The target is a YaiI/YqxD family protein from Eubacteriaceae; the sequence used here may be a single domain of it. The site is a helical surface with a hydrophobic middle and acidic residues at its edges, bordered by the chain's C-terminal tail. The binder is a 64-residue minibinder. All structures and effects on binding described here come from computation, not from experiment.

Target sequence: MKIIVDNDTTPRDQRKLCDTLSKECHIPAEGVSGLSSDDEHYKEDRRAQIAEILTLEDIVVTGDFELAQDLLPEALAVVSPEGIVITPANINTLLYERYLREKNPPKALSREAAARRHHDEIDRFTTILLDLIAPLDTTYYE

Starting binder: MSLMEIMKTLQRLVKEEKTNEIVEIIKSERGSEVYIIIRAYLKKLKKAYPDVDFSLIEKALSEN

Co-folded model of the target and the binder:
Amino acid sequence: MKIIVDNDTTPRDQRKLCDTLSKECHIPAEGVSGLSSDDEHYKEDRRAQIAEILTLEDIVVTGDFELAQDLLPEALAVVSPEGIVITPANINTLLYERYLREKNPPKALSREAAARRHHDEIDRFTTILLDLIAPLDTTYYE
Amino acid sequence: MSLMEIMKTLQRLVKEEKTNEIVEIIKSERGSEVYIIIRAYLKKLKKAYPDVDFSLIEKALSEN
Repeated sequence: MKIIVDNDTTPRDQRKLCDTLSKECHIPAEGVSGLSSDDEHYKEDRRAQIAEILTLEDIVVTGDFELAQDLLPEALAVVSPEGIVITPANINTLLYERYLREKNPPKALSREAAARRHHDEIDRFTTILLDLIAPLDTTYYE
Repeated sequence: MSLMEIMKTLQRLVKEEKTNEIVEIIKSERGSEVYIIIRAYLKKLKKAYPDVDFSLIEKALSEN
């Protein structure tokens, strides 16, 4: 099992958390970045790098829902930096919700509200990773 | 103490309902690089042990 991190869509705090979990839980973590400045070559480079190292036992962290959709059959799990487990059941909803936000962007949050949202996203993200890498010994936590 | 040892200790202390000992661990780890992970793990334990009173634990987690 290893954690593959899409550096291009994963914020610094989530990347640091993956590094801490890697050290403390002894799970390899690898960052992947696109090398091309062109959007289409950039995404192809990143996908190709992930495909070279990905196994069915690995966790992928990415904020790119199109990439996530392509990786779903190839990975143990795909997780967004906002703390969403991406699945075949929710990926179409996530893609549609992103499309709507791009057409009708929400109002900017205050600095305090944005900081609270970021804190909540880190907590959700951490909880999901812990569920995947350090499950409780009981069946009770569902 | 390593993170894995802390997590094992926290689960044991939750099962034994030794809430004050959990609060002491929270205070000692506040500001450490693993504190975010400890906080998330205690939220996971709350869901796994719904009959245990987490009021003191949550108060300690809300303090800076």

In the starting model, the binder's third helix lies across the site. Its I37 sits among target L17, T20, L21 and L130, while its Y41 and L45 meet target L136. Binder R39 and K43 form salt bridges with target D123, and binder K44 forms one with target D131. Each candidate is made from, and compared with, the best design so far. Substitutions always refer to the binder.

## Candidate 1

L3F/I37V/K44H/A48V is predicted to be severely damaging. The model cannot place this binder reliably, so only the old contacts offer clues. Valine shortens the side chain that lay among target L17, T20, L21 and L130, and histidine is a poor replacement for the lysine that paired with target D131. Either could matter, but neither can be separated from the changes at positions 3 and 48.

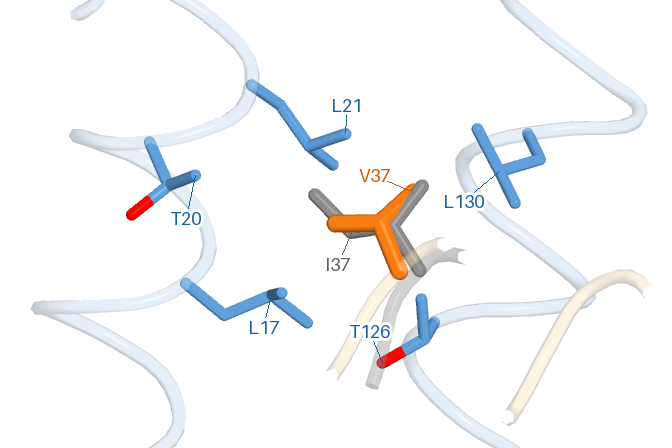
I37V near target L17, T20, L21, T126 and L130, with the old side chain in gray, the new one in orange and target residues in blue. Only one of the repeated predictions is pictured each time, with dashes for its possible hydrogen bonds; a bond that most other predictions lack is treated as absent in the text.

## Candidate 2

Q11K/I36P/R39K/Y41F is predicted to be tolerated, with no clear gain. In helix 3, binder K39 keeps the salt bridge to target D123 but gives up arginine's contact with H119, and binder P36 loses isoleucine's contact with target I122. Binder F41 still meets target L130 and L136, suggesting that the ring matters more than the hydroxyl. It also reaches target Y141, as does K11 from the binder's first helix. Gains and losses may cancel, and the starting design stays.

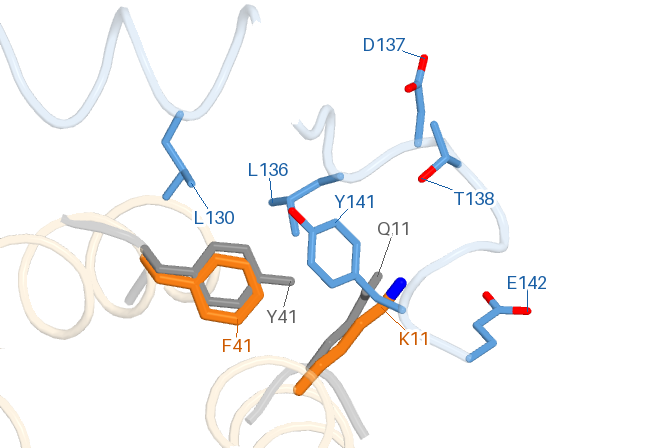
Y41F and Q11K with target L130, L136, D137, T138, Y141 and E142.

## Candidate 3

On its own, A48S is predicted to be neutral and is not kept. The alanine, late in helix 3, only grazes target L136 and Y141, and serine likewise just brushes L136. A small polar group seems acceptable at this rim position.

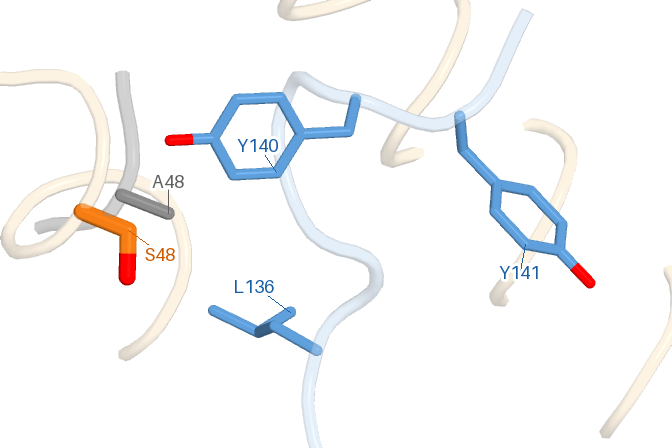
A48S with target L136, Y140 and Y141.

## Candidate 4

L45R is predicted to be damaging. The leucine in helix 3 rests against target L136, whereas arginine makes only glancing contact with target D137 and Y141. Binder Y41 and K44 lose their hold on L136 as well. The likely cause is that a long, charged side chain cannot maintain the hydrophobic cluster around this target leucine.

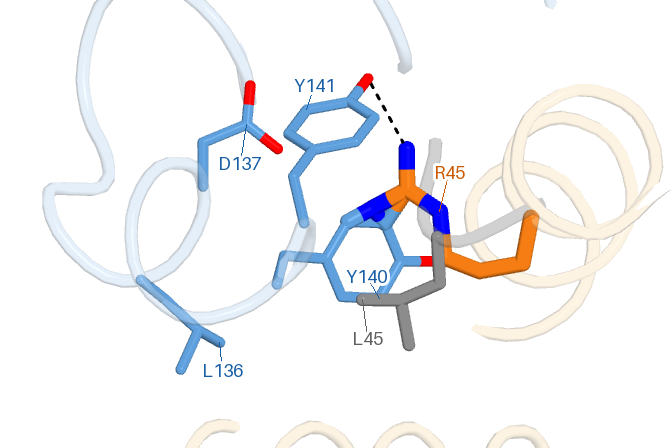
L45R with target L136, D137, Y140 and Y141.

## Candidate 5

The pair A40V/L45M is predicted to be tolerated. Methionine preserves the contact with target L136, consistent with a preference for a nonpolar side chain at binder position 45. In the middle of helix 3, alanine reached only target T126, while valine also meets D123, T127 and L130. This broader contact yields no net benefit here, and the starting design remains the best so far.

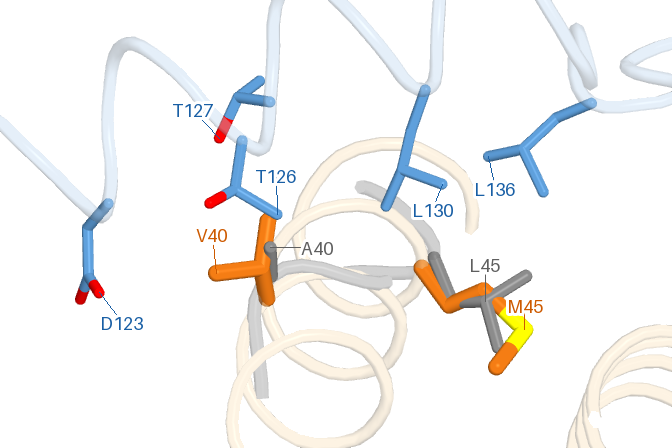
A40V and L45M with target D123, T126, T127, L130 and L136.

## Candidate 6

M1P is predicted to leave binding essentially unchanged and is not adopted. Neither methionine nor proline at the binder's N-terminus makes lasting contact with the target in these models.

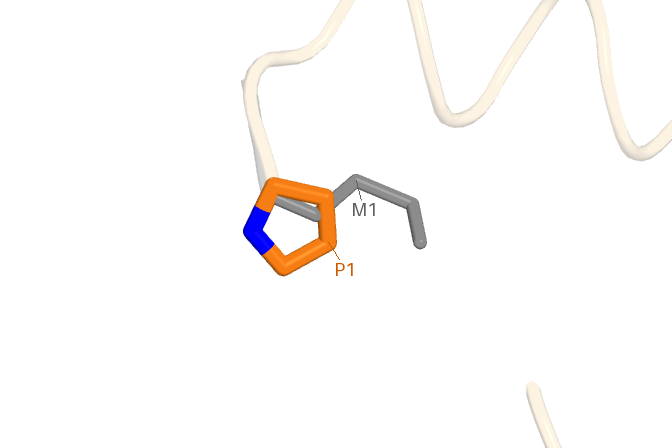
M1P, with no target residue close enough to be drawn.

## Candidate 7

E24A/E33D is predicted to be tolerated, without improvement. The binder's own E24, in helix 2, lies away from the interface, as does its replacement. Binder position 33, in the loop before helix 3, only skims target T20 with either acid. Binder I36 loses contact with target I122 at no evident cost. Neither substitution is carried forward.

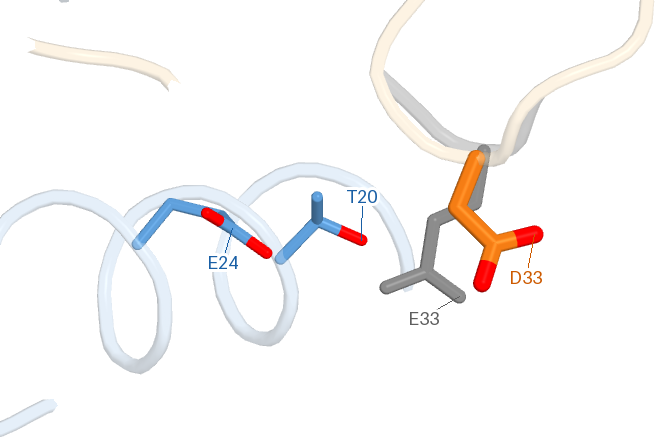
E33D with target T20 and E24.

## Candidate 8

For M4H/L45D, the predicted effect is strongly damaging, and no dependable binding pose emerges. Binder M4, in the N-terminal loop, lay against target C25, and binder L45 against target L136. Both nonpolar side chains become polar. A charge at position 45 is a plausible culprit given L45R, although histidine may share the blame.

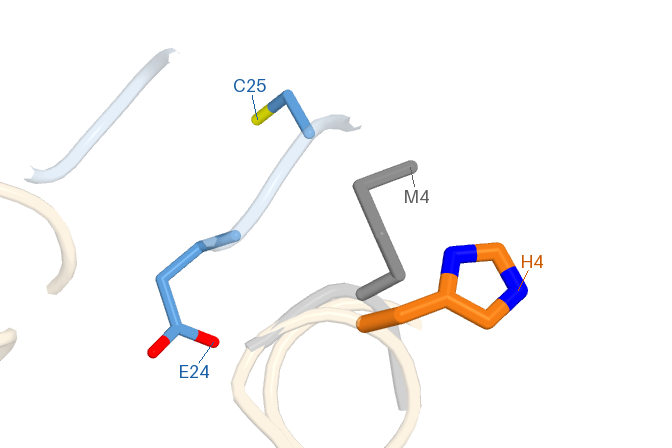
M4H with target E24 and C25, the variant laid onto the earlier design's pose.

## Candidate 9

M1P/K15Y/K27D/V34R is predicted to be advantageous and becomes the best design so far. At the start of helix 3, valine merely rested against target E24; arginine keeps that contact and adds a salt bridge. In helix 1, K15 had no stable partner, but tyrosine lies against target Y140, and nearby binder Q11 now engages target L136, D137 and Y140. Binder P1 and D27 make no lasting contact. The new charge pair and the closer fit to the target's tail are both plausible sources of the gain.

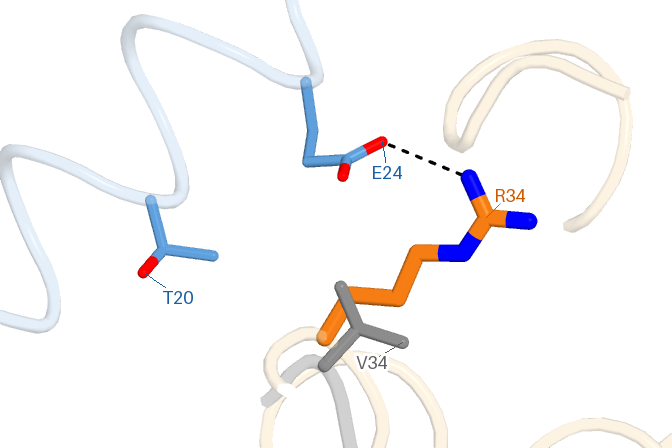
V34R with target T20 and E24.

## Candidate 10

L3K/Y15W/I37H/K44W is predicted to be highly damaging, leaving the binder without a trustworthy placement. Histidine brings polarity to the hydrophobic patch that binder I37 covered, and tryptophan at 44 cannot form the salt bridge with target D131. The side chains that met target E24 and Y140 change too. As in candidate 1, positions 37 and 44 are altered together, which casts suspicion on both without isolating either.

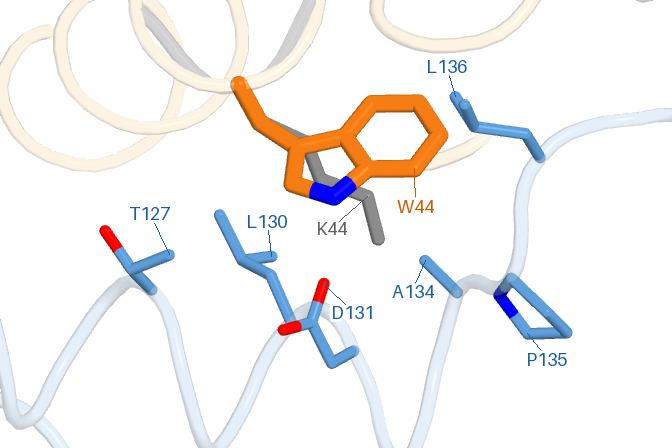
K44W with target T127, L130, D131, A134, P135 and L136, the variant laid onto the earlier design's pose.

## Candidate 11

Taken alone, L3K is predicted to be tolerated and is not retained. The leucine in the N-terminal loop lay against target E24, and lysine finds no steady partner despite its complementary charge. Some packing elsewhere is lost, including binder M7 against target L130, with little consequence. L3K by itself therefore does not account for candidate 10.

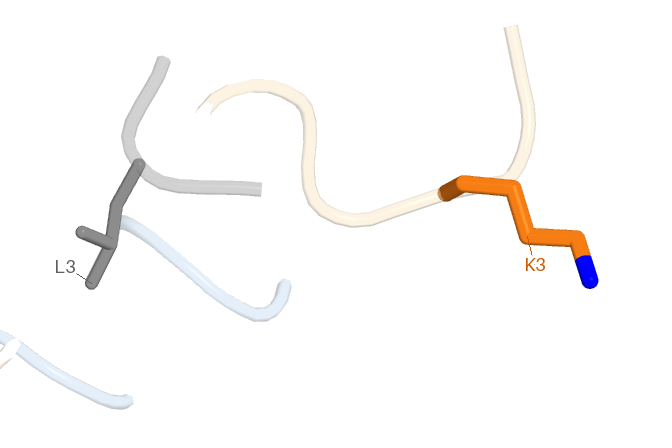
L3K, with the old binder laid onto the new pose and no target residue close enough to be drawn.

## Candidate 12

Q11K/R34K is predicted to be very damaging, and the complex can no longer be modelled with confidence. Binder Q11 lay against target L136, D137 and Y140 and hydrogen-bonded to the D137 backbone, while binder R34 paired with target E24. Lysine lacks both glutamine's amide and arginine's broad guanidinium group, so either contact may suffer. Q11K was tolerated in candidate 2, but there the glutamine it replaced was hardly engaged.

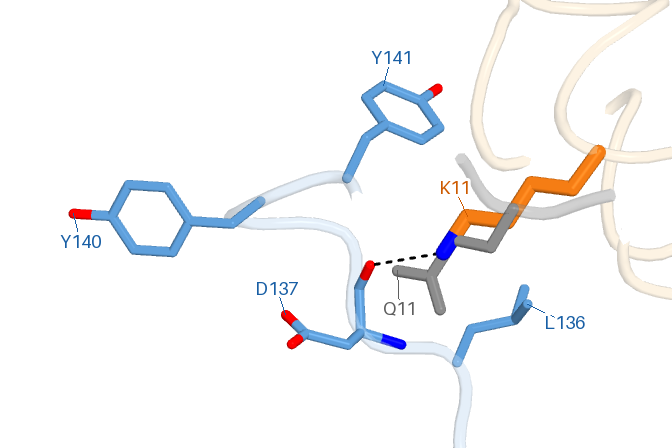
Q11K with target L136, D137, Y140 and Y141.

## Candidate 13

A heavily damaging effect is predicted for M4E/M7K/Q11K/Y15K, which has no reliable pose. Binder M4 met target C25, binder M7 met target L130 and A134, and binder Q11 and Y15 met the target's tail. All become charged. The binder's N-terminal loop and first helix probably need a largely uncharged face here, though no single substitution can be blamed.

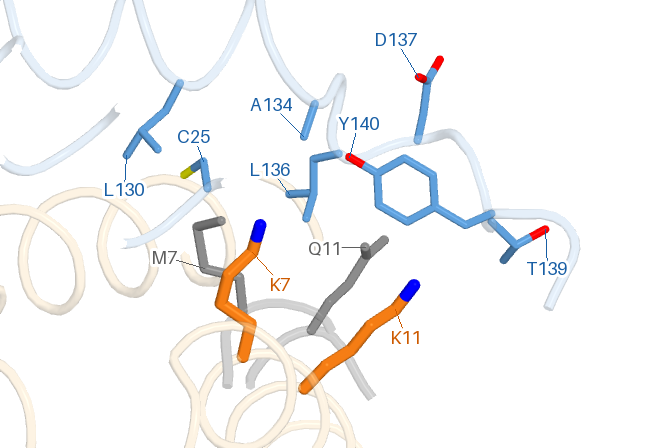
Q11K and M7K with target C25, L130, A134, L136, D137, T139 and Y140.

## Candidate 14

L3K/A40V is predicted to be advantageous, and both substitutions are carried forward. Binder K3 only brushes target E24, where leucine had packed. Valine again extends alanine's contact with target T126 to D123, T127 and L130. Since L3K alone was neutral on the same design, the gain probably comes from valine filling space against the target helix. The benefit appears to depend on context, as candidate 5 showed none.

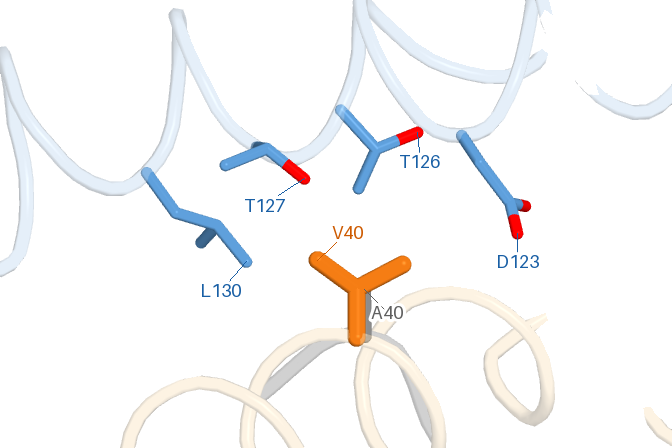
A40V with target D123, T126, T127 and L130.

## Candidate 15

M4P/E33D/I36T/A48S is also predicted to be advantageous and becomes the best design so far. Binder P4 lies against target E24 and C25, giving up methionine's backbone hydrogen bond to E24 and its contact with H26. Binder T36 meets target T126, where isoleucine met I122. Binder D33 and S48 touch the target more lightly than their predecessors, which rested on target T20 and Y141 respectively. Elsewhere, binder M7, R39 and L45 regain contact with target L130, H119 and L136, while other contacts fade. This mixed exchange does not clearly explain the gain.

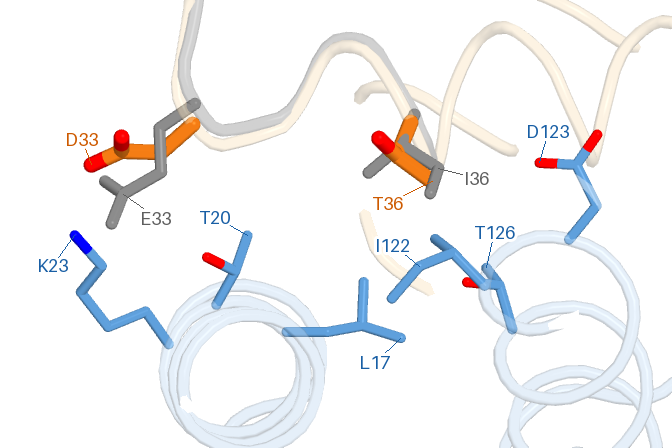
I36T and E33D with target L17, T20, K23, I122, D123 and T126.

## Candidate 16

M7L is predicted to be advantageous and is kept. Surprisingly, leucine in helix 1 touches target L130 and A134 more lightly than methionine did. Binder V40 and Y41 now settle against target L130, although Y41 leaves target L136, and binder K3 hydrogen-bonds to the backbone of target P135. The benefit may be indirect, with the shorter, branched side chain letting its neighbors seat better.

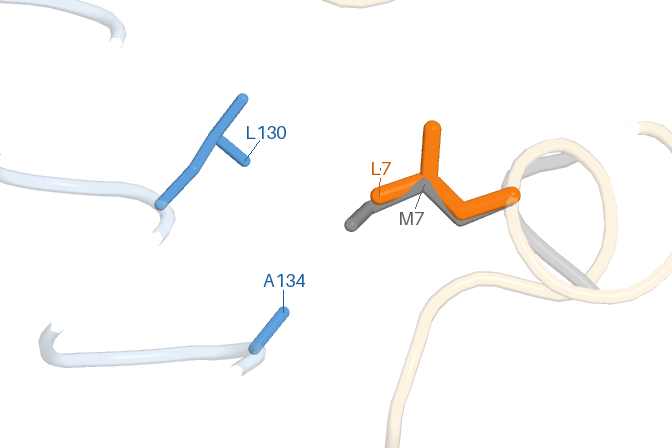
M7L with target L130 and A134.

## The final design

Candidate 16 is the best design overall. It has a confidently modelled interface and is predicted to bind far better than the start. It carries M1P/L3K/M4P/M7L/K15Y/K27D/E33D/V34R/I36T/A40V/A48S.

Final binder: PSKPEILKTLQRLVYEEKTNEIVEIIDSERGSDRYTIIRVYLKKLKKSYPDVDFSLIEKALSEN

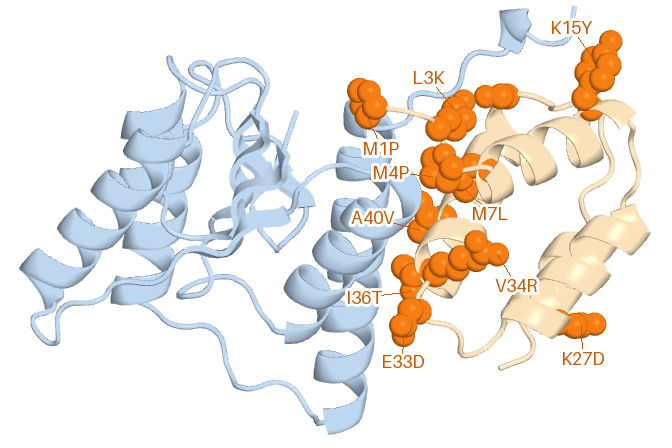
The whole final complex, with the target in pale blue, the binder in pale orange and side chains that differ from the start as orange spheres.

## What the predictions favor

The predictions favor a nonpolar center on the binder's third helix: isoleucine at 37 against target L17, T20, L21 and L130, valine at 40 against target T126, T127 and L130, an aromatic ring at 41, and leucine or methionine at 45 against target L136. Around it they favor basic side chains, with binder R34 pairing with target E24, binder R39 and K43 with target D123, and binder K44 with target D131.

On the first helix, the preferred set is leucine at 7, glutamine at 11 to hydrogen-bond with the target D137 backbone, and tyrosine at 15 against the target's aromatic tail, where it meets Y141 in the final model. Binder positions 1, 3, 33 and 48 appear more forgiving.

The clearest thing to avoid is a charge at binder position 45. Changing positions 37 and 44 together, putting lysine at both 11 and 34, or lining the first helix's contact face with charges is also disfavored, though that evidence comes only from combined substitutions.